# Reading an antibody interface with the FtsK gamma domain

The target is an FtsK gamma domain-containing protein from Bacillus, possibly just one domain of it.

Target sequence: MKKSLTYEEVRDWVMSNPFGDRTMSPIAIKYRYMISYMDAAKFLERLEQDGIVSQWDEVVGSPRTILKTSQSSGNV

The binder is an antibody Fv with a heavy chain (HC) and a light chain (LC), each numbered sequentially rather than by an antibody scheme.

Starting design: VH: QVQLQQPGAELVKPGASVKVSCKASGYTFTDLTVYWVKQRPGQGLEWIGRISADTGRTNYNQKFKGKATLTVDKSSSTAYMQLSSLTSEDSAVYYCAIRDLRPLSSSSYWGQGTSVTVSS VL: DIVMTQSQKFMSTSVGDRVSVTCKASQNIGNDVAWYQQKPGQSPKALIYSASTRASGVPDRFTGSGSGTDFTLTISNVQSEDLAEYFCQQKLRYPSTFGAGTKLELK

Co-folded model of the target and the binder:
Amino acid sequence: MKKSLTYEEVRDWVMSNPFGDRTMSPIAIKYRYMISYMDAAKFLERLEQDGIVSQWDEVVGSPRTILKTSQSSGNV
Amino acid sequence: QVQLQQPGAELVKPGASVKVSCKASGYTFTDLTVYWVKQRPGQGLEWIGRISADTGRTNYNQKFKGKATLTVDKSSSTAYMQLSSLTSEDSAVYYCAIRDLRPLSSSSYWGQGTSVTVSS
Amino acid sequence: DIVMTQSQKFMSTSVGDRVSVTCKASQNIGNDVAWYQQKPGQSPKALIYSASTRASGVPDRFTGSGSGTDFTLTISNVQSEDLAEYFCQQKLRYPSTFGAGTKLELK
Repeated sequence: MKKSLTYEEVRDWVMSNPFGDRTMSPIAIKYRYMISYMDAAKFLERLEQDGIVSQWDEVVGSPRTILKTSQSSGNV
Repeated sequence: QVQLQQPGAELVKPGASVKVSCKASGYTFTDLTVYWVKQRPGQGLEWIGRISADTGRTNYNQKFKGKATLTVDKSSSTAYMQLSSLTSEDSAVYYCAIRDLRPLSSSSYWGQGTSVTVSS
Repeated sequence: DIVMTQSQKFMSTSVGDRVSVTCKASQNIGNDVAWYQQKPGQSPKALIYSASTRASGVPDRFTGSGSGTDFTLTISNVQSEDLAEYFCQQKLRYPSTFGAGTKLELK
């Protein structure tokens, strides 16, 4: 039985800074978890609300800046 | 297309409350984030907060906690901002703005603003 | 909170000129800056996102540049309809903050 993707799973992955450059896009989340673009965009909205990523610049697909990481003292 | 309807003006007395509406049409309301911005003459723009239309989840500028309360009514596709304990410092134009998350639509629109005047 | 400073409150220019509006952030904000135009009696209109990406429908004469702390909106070949107030906004973190504005006057 397929387990539902949780916000906490996505959050933990994003906070790991997986590409090393403190960026995260809806496309990256979409392909990481095989979900719709809209679901990925909504995950990014919640990450923004939690202060983990920067605000969306209102360009479809554009990356956000990761503000908090799980292993770094250099939160933005 | 997307339309944001705000009342043009509200005249209120000090100490009272006012509830400013922002009715969205032309889009799926639950895909929207609604922002509120204050503009006083000569003071520029101040971000008040935001609300997710699908969950009702909010973020506030700390300056406006206790002053502004953001809500949504999904059945009427309307966002509300209530300002409480009004003083002359609250006299301003208040804008709602939306952000539409859908990949093929316009990303952002602003309402025309509501002029709130607090006078005795 | 991140302070966005627009040091010039007013700027005068002539049709056909090039003008640059500046904005300085109190800390490094990368490219997380937007620019808005507000004409008298109107709501703000987005011009530039991510420091340099024009919003849909914005003429080529509007360009944004800069990163980190120093940002510039440049208007080439100024037109009479560019009479407006221009604001920068940081979009890095909440609360989002705006510069105090720069009024462009044609003279």

The site on the target spans a helical surface, including Y37, M38, K42, E45, E48 and Q49, and a loop region, including Q55, W56, D57, E58, V59 and T65. All structures and binding effects here come from computation, and none from measurement. Each candidate is made from, and compared with, the best design so far, which we call the baseline.

## 1. HC D54W

HC D54, in CDR-H2, forms a salt bridge with target K42. Would you call tryptophan here a gain or a loss for predicted binding?

Prediction: Seemingly a large loss, so the baseline stays.

The candidate has no reliable bound structure. The bulky ring may be hard to accommodate, so we cannot conclude that the salt bridge itself is essential.

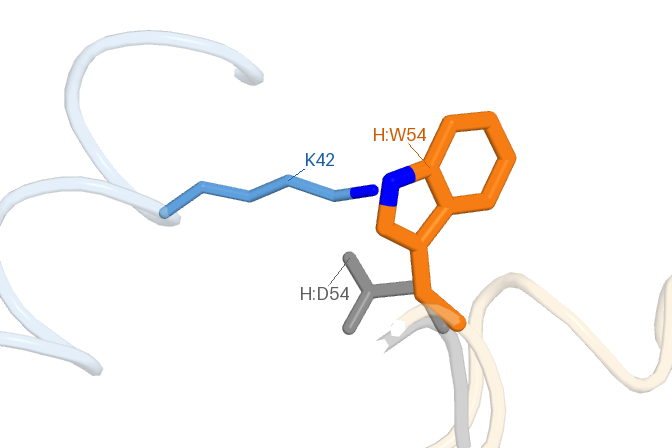
HC D54W laid onto the baseline pose, with the old side chain in gray, the new one in orange and target K42 in blue. In every panel, a dashed line is a polar contact in that particular model; some don't hold up in repeat predictions, and the text doesn't count them.

## 2. LC S50E

LC S50, in CDR-L2, rests against target D57 and hydrogen-bonds to it. Does glutamate here reduce the modelled affinity?

Prediction: Yes, modelled affinity decreases, and we keep the serine.

The new contacts are uncertain, but the mutation would set one carboxylate beside another, making repulsion a plausible cause.

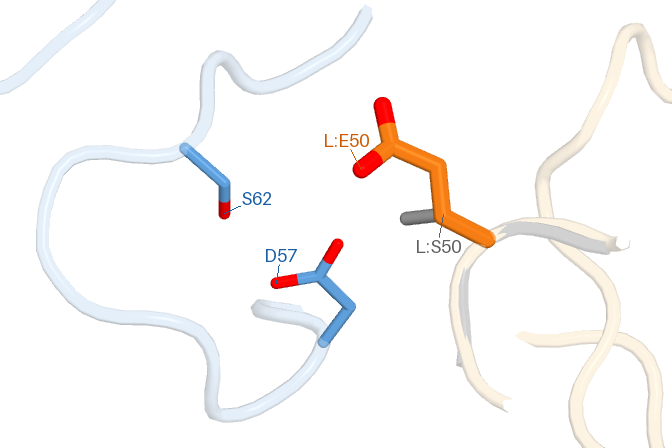
LC S50E with target D57 and S62.

## 3. LC K91N

LC K91, in CDR-L3, lies against target Q55, and their backbones share a hydrogen bond. It also bonds to the backbone of target W56 and forms a salt bridge with E58. Can you tell me whether asparagine improves the computed affinity?

Prediction: No, computed affinity drops sharply. The lysine stays.

No dependable pose emerges. Asparagine can still offer a backbone bond, but it probably lacks the reach and charge to replace lysine against this acidic loop.

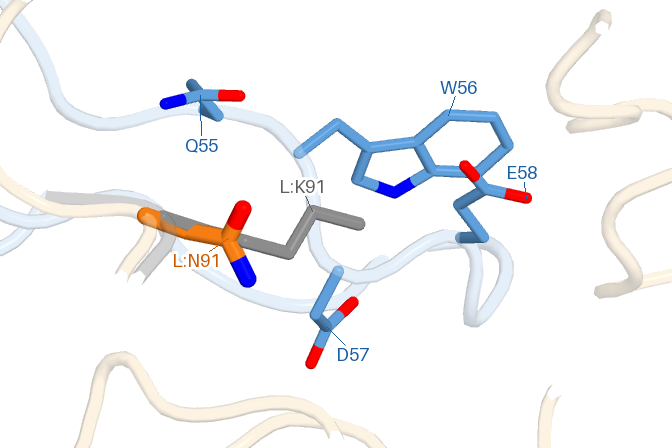
LC K91N laid onto the baseline pose, with target Q55, W56, D57 and E58.

## 4. HC S108R

HC S108, in CDR-H3, hydrogen-bonds to target E58. Does arginine help or hurt?

Prediction: Neither. Expected binding is about the same, and the baseline stands.

Arginine lies along target E58 and forms a salt bridge with it. Elsewhere, LC T53 meets target V59 and LC S96 bonds to target Q55, while HC L101 leaves target W56. These changes may offset one another.

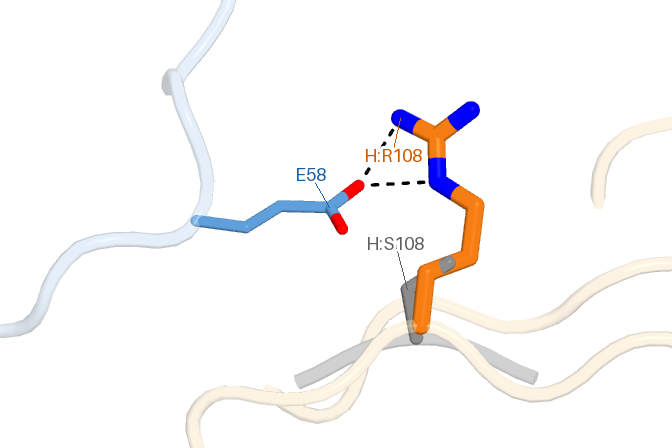
HC S108R with target E58.

## 5. HC R57N

HC R57, in CDR-H2, touches and hydrogen-bonds to target Q49 and pairs with D50, but sits near the target's positive R46. Up, down or flat: predicted binding with asparagine here?

Prediction: Flat, so the mutation is not kept.

Asparagine only grazes target Q49. Perhaps relief from the like charge makes up for the lost bonds.

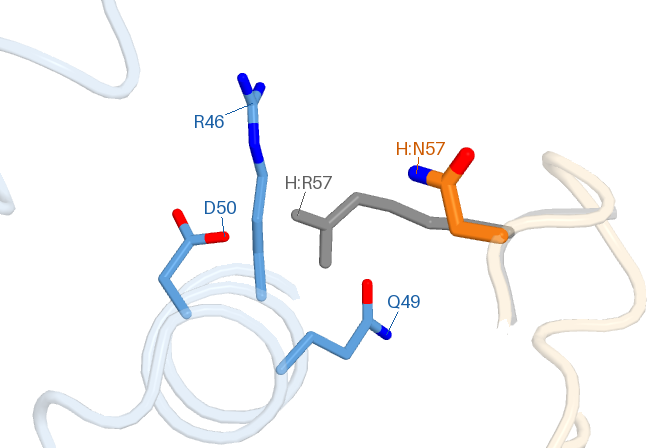
HC R57N with target R46, Q49 and D50.

## 6. HC R99W and LC Y49G

HC R99, in CDR-H3, forms salt bridges with target E45 and E48 and leans on W56 and E58. LC Y49, in the framework, covers target D57, E58 and V59 and hydrogen-bonds to E58. What consequence do HC R99W and LC Y49G together have?

Prediction: Modelled binding becomes much weaker. Neither mutation is carried forward.

The complex cannot be modelled with confidence. Losing a positive charge between two glutamates looks costly, but glycine also strips away a contact surface, and we cannot separate the effects.

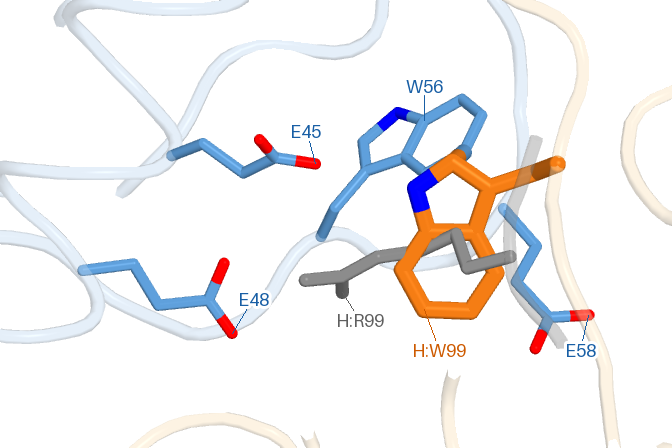
HC R99W with target E45, E48, W56 and E58.

## 7. LC Y49K

LC Y49 still lies across target D57, E58 and V59, bonded to E58. In your view, is lysine a gain or a loss for predicted binding?

Prediction: Seemingly a large gain. This candidate becomes the baseline.

Lysine contacts target E58 and V59 and hydrogen-bonds to the E58 backbone. Its positive charge probably suits the acidic loop, even without a direct salt bridge. The bridge from HC D54 to target K42 disappears, suggesting that it is dispensable.

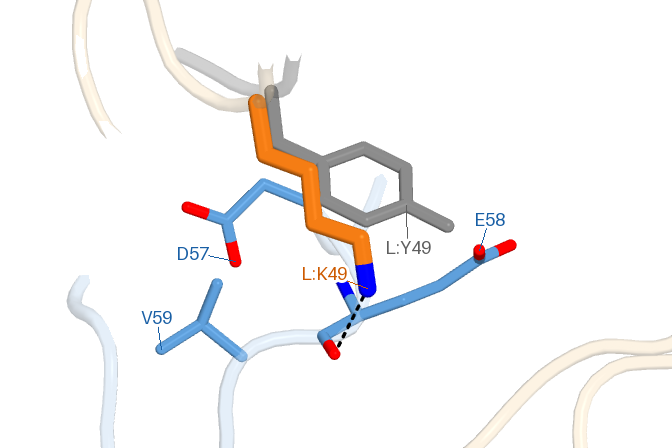
LC Y49K with target D57, E58 and V59.

## 8. HC R102E

HC R102, in CDR-H3, rests on target M38. Does reversing its charge with glutamate reduce the expected affinity?

Prediction: Yes, expected affinity falls steeply, and the baseline is unchanged.

There is no trustworthy pose to inspect. Another negative charge may be unwelcome at a site already rich in acids.

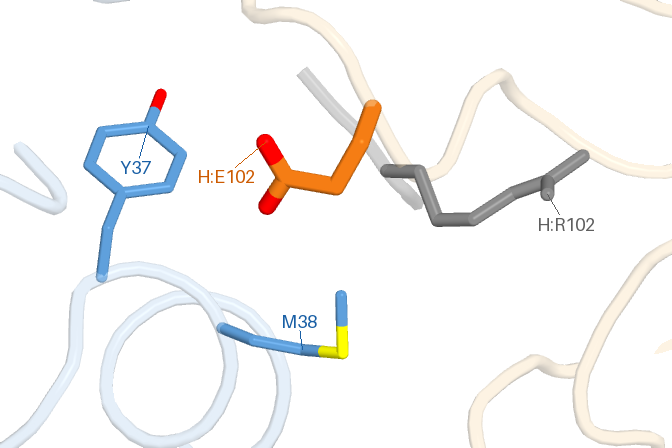
HC R102E with target Y37 and M38.

## 9. HC R57I and HC L101Q

HC R57 bonds to target Q49 and D50, close to R46. HC L101, in CDR-H3, nestles against target M38, E45 and W56. Could you tell me whether HC R57I with HC L101Q improves the computed affinity?

Prediction: No, computed affinity drops a long way. We keep neither.

Isoleucine touches target Q49, while glutamine meets target A41 and W56 but leaves M38 and E45. HC R50 gains a salt bridge to target E45, and the LC K91 backbone gains a bond to target Q55. A polar amide in leucine's largely hydrophobic niche is a likely culprit, although the pair does not isolate it.

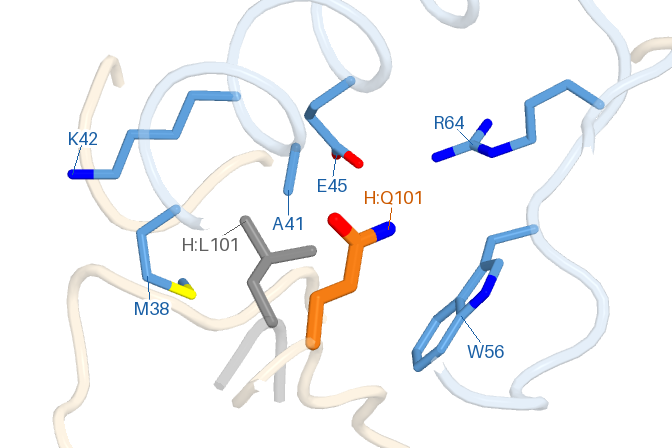
HC L101Q with target M38, A41, K42, E45, W56 and R64.

## 10. LC L92F and LC S96T

In CDR-L3, LC L92 sits against target T65 and L67, while LC S96 just brushes target Q55. Do LC L92F and LC S96T together help or hurt?

Prediction: They help computed binding, and both join the baseline.

Phenylalanine contacts target L67 and V76, threonine still hardly reaches target Q55, and HC D54 regains its bridge to target K42. The larger ring may cover the hydrophobic patch better, though neither mutation can take sole credit.

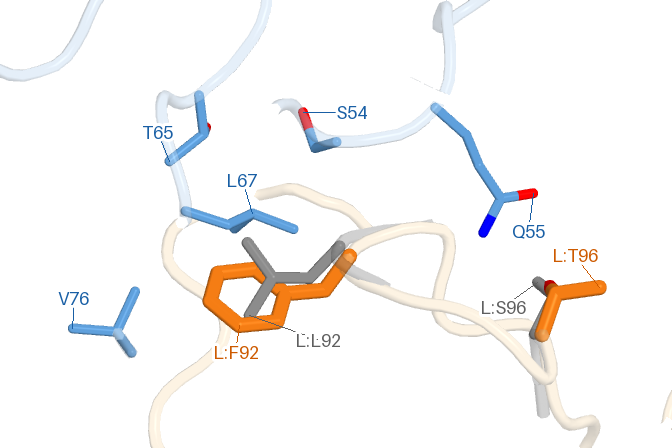
LC L92F and LC S96T with target S54, Q55, T65, L67 and V76.

## 11. LC Y94W

LC Y94, in CDR-L3, hydrogen-bonds to target E48 and lies against both E48 and Q55. Up, down or flat: modelled binding with tryptophan here?

Prediction: Far down. The tyrosine stays.

The candidate cannot be placed reliably on the target. Tryptophan is wider and lacks the hydroxyl, so this position may depend on tyrosine's particular shape and hydrogen bond.

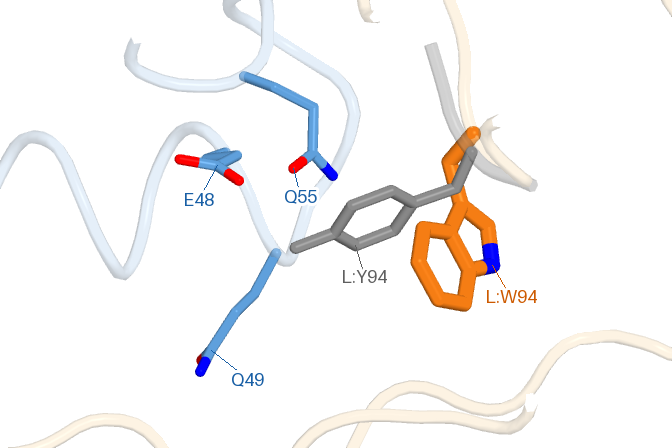
LC Y94W with target E48, Q49 and Q55.

## 12. HC R102E

HC R102 still rests on target M38, but the baseline now includes LC L92F and LC S96T. What consequence does glutamate have in this setting?

Prediction: Computed binding becomes weaker, and the arginine remains.

This time we have contacts to read. Glutamate touches target Y37 and W56 and hydrogen-bonds to Y37 and the G61 backbone. HC P103 gains target M38, and LC F92 gains target T65. However, HC D31 and HC D54 lose their bridges to target K42, and HC D31 leaves target M38. The rearrangement, or the added negative charge, may cost more than the new bonds return.

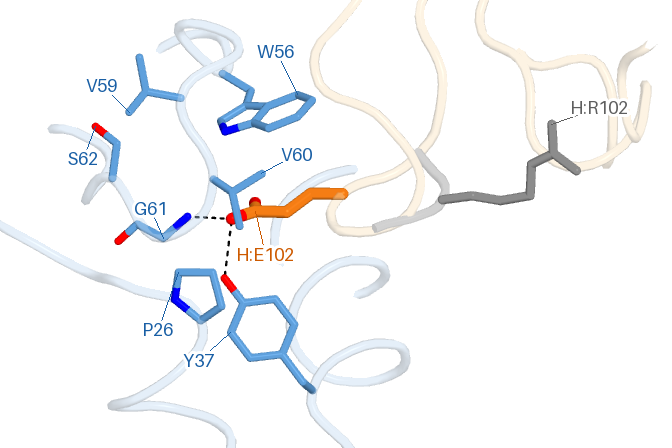
HC R102E, with the baseline binder laid onto the new pose, among target residues including Y37, W56 and G61.

## 13. LC K49R

LC K49 hydrogen-bonds to the backbone of target E58. Would you judge arginine a gain or a loss for predicted binding?

Prediction: Seemingly a wash, so we keep the lysine.

Arginine spans target D57, E58 and V59, bonding to the D57 backbone and forming a salt bridge with E58. HC S108 also settles against target E58, while LC F92 loses target V76. Positive charge may be what matters, and either side chain supplies it.

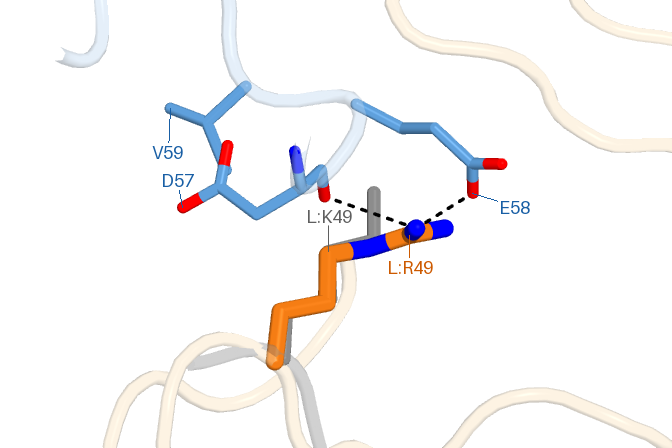
LC K49R with target D57, E58 and V59.

## 14. HC R57F and HC R102I

HC R57 bonds to target Q49 and D50 near R46, and HC R102 touches target M38. Does HC R57F with HC R102I reduce the modelled affinity?

Prediction: Yes, modelled affinity decreases. Both arginines stay.

Phenylalanine rests on target Q49, isoleucine keeps target M38, and HC P103 gains target V60. Meanwhile HC D31 loses target M38 and K42, and HC T33 loses its bond to target E45. Giving up polar contacts and positive charge may explain the result, but we cannot divide it between the mutations.

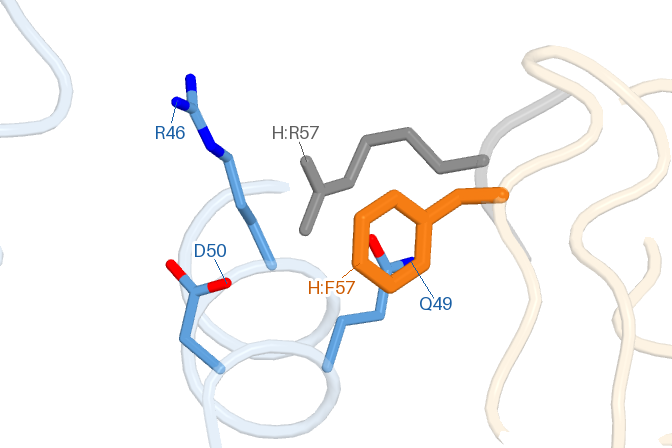
HC R57F with target R46, Q49 and D50.

## 15. LC D32H

LC D32, in CDR-L1, hydrogen-bonds to target T65. Can you say whether histidine improves the expected affinity?

Prediction: Yes, expected affinity improves, and this candidate becomes the baseline.

Histidine keeps that bond and adds both hydrogen bonds and close contact with target S54 and D57. LC T53 meets target V59, LC F92 meets target T65, and the LC R93 backbone bonds to target Q55, although HC D31 leaves target M38. The benefit probably comes from replacing an acid near target D57 with a ring that can bond to it.

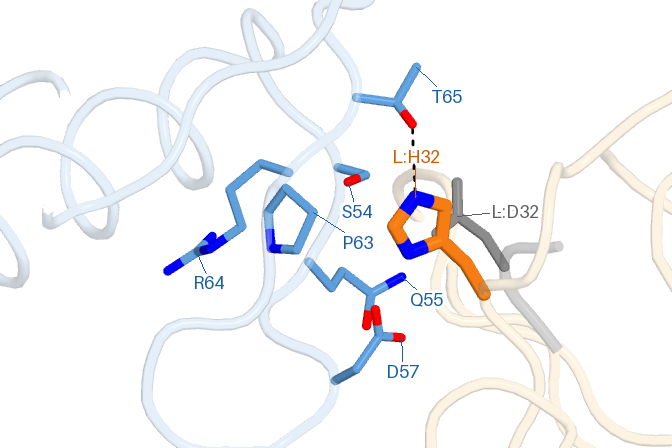
LC D32H with target S54, Q55, D57, P63, R64 and T65.

## 16. LC S50R and LC Q90T

LC S50 lies against target D57, and LC Q90, in CDR-L3, skims target Q55. Do LC S50R and LC Q90T together help or hurt?

Prediction: Neither. Computed binding holds about steady, and so does the baseline.

Arginine reaches target D57, V59 and S62 without a salt bridge, while threonine remains at the fringe of target Q55. LC F92 gains a backbone bond with target Q55, but LC K91 loses its packing there and its bond to the target W56 backbone. The trade may simply be even.

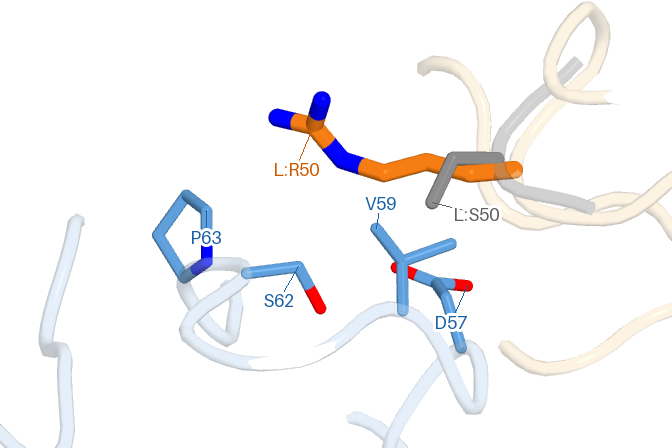
LC S50R with target D57, V59, S62 and P63.

## What this target wants

The best design is candidate 15, which carries LC D32H, Y49K, L92F and S96T and is predicted to bind far better than the start.

Final design: VH: QVQLQQPGAELVKPGASVKVSCKASGYTFTDLTVYWVKQRPGQGLEWIGRISADTGRTNYNQKFKGKATLTVDKSSSTAYMQLSSLTSEDSAVYYCAIRDLRPLSSSSYWGQGTSVTVSS VL: DIVMTQSQKFMSTSVGDRVSVTCKASQNIGNHVAWYQQKPGQSPKALIKSASTRASGVPDRFTGSGSGTDFTLTISNVQSEDLAEYFCQQKFRYPTTFGAGTKLELK

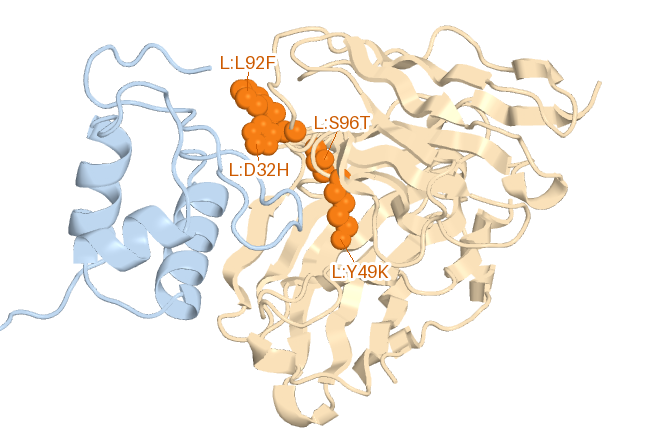
The final complex, with the target in pale blue, the binder in pale orange and the side chains that differ from the start as orange spheres.

Above all, the predictions favor positive charge and hydrogen-bond donors around the target's acidic D57 and E58: lysine or arginine at LC 49, lysine at LC 91 and histidine at LC 32. More charge is not automatically better, since arginine brings no predicted gain at HC 108, or at LC 50 alongside LC Q90T.

Against the helical surface, they favor keeping LC Y94 bonded to target E48. They also support HC R99 between target E45 and E48, hydrophobic HC L101 against target M38 and W56, and aromatic LC F92 by target L67, though that evidence comes from paired mutations. CDR-H2 holds target Q49, with HC 57 tolerating asparagine in place of arginine.

The predictions argue against acids at LC 50 and HC 102, tryptophan at HC 54 and LC 94, and a short, neutral amide at LC 91.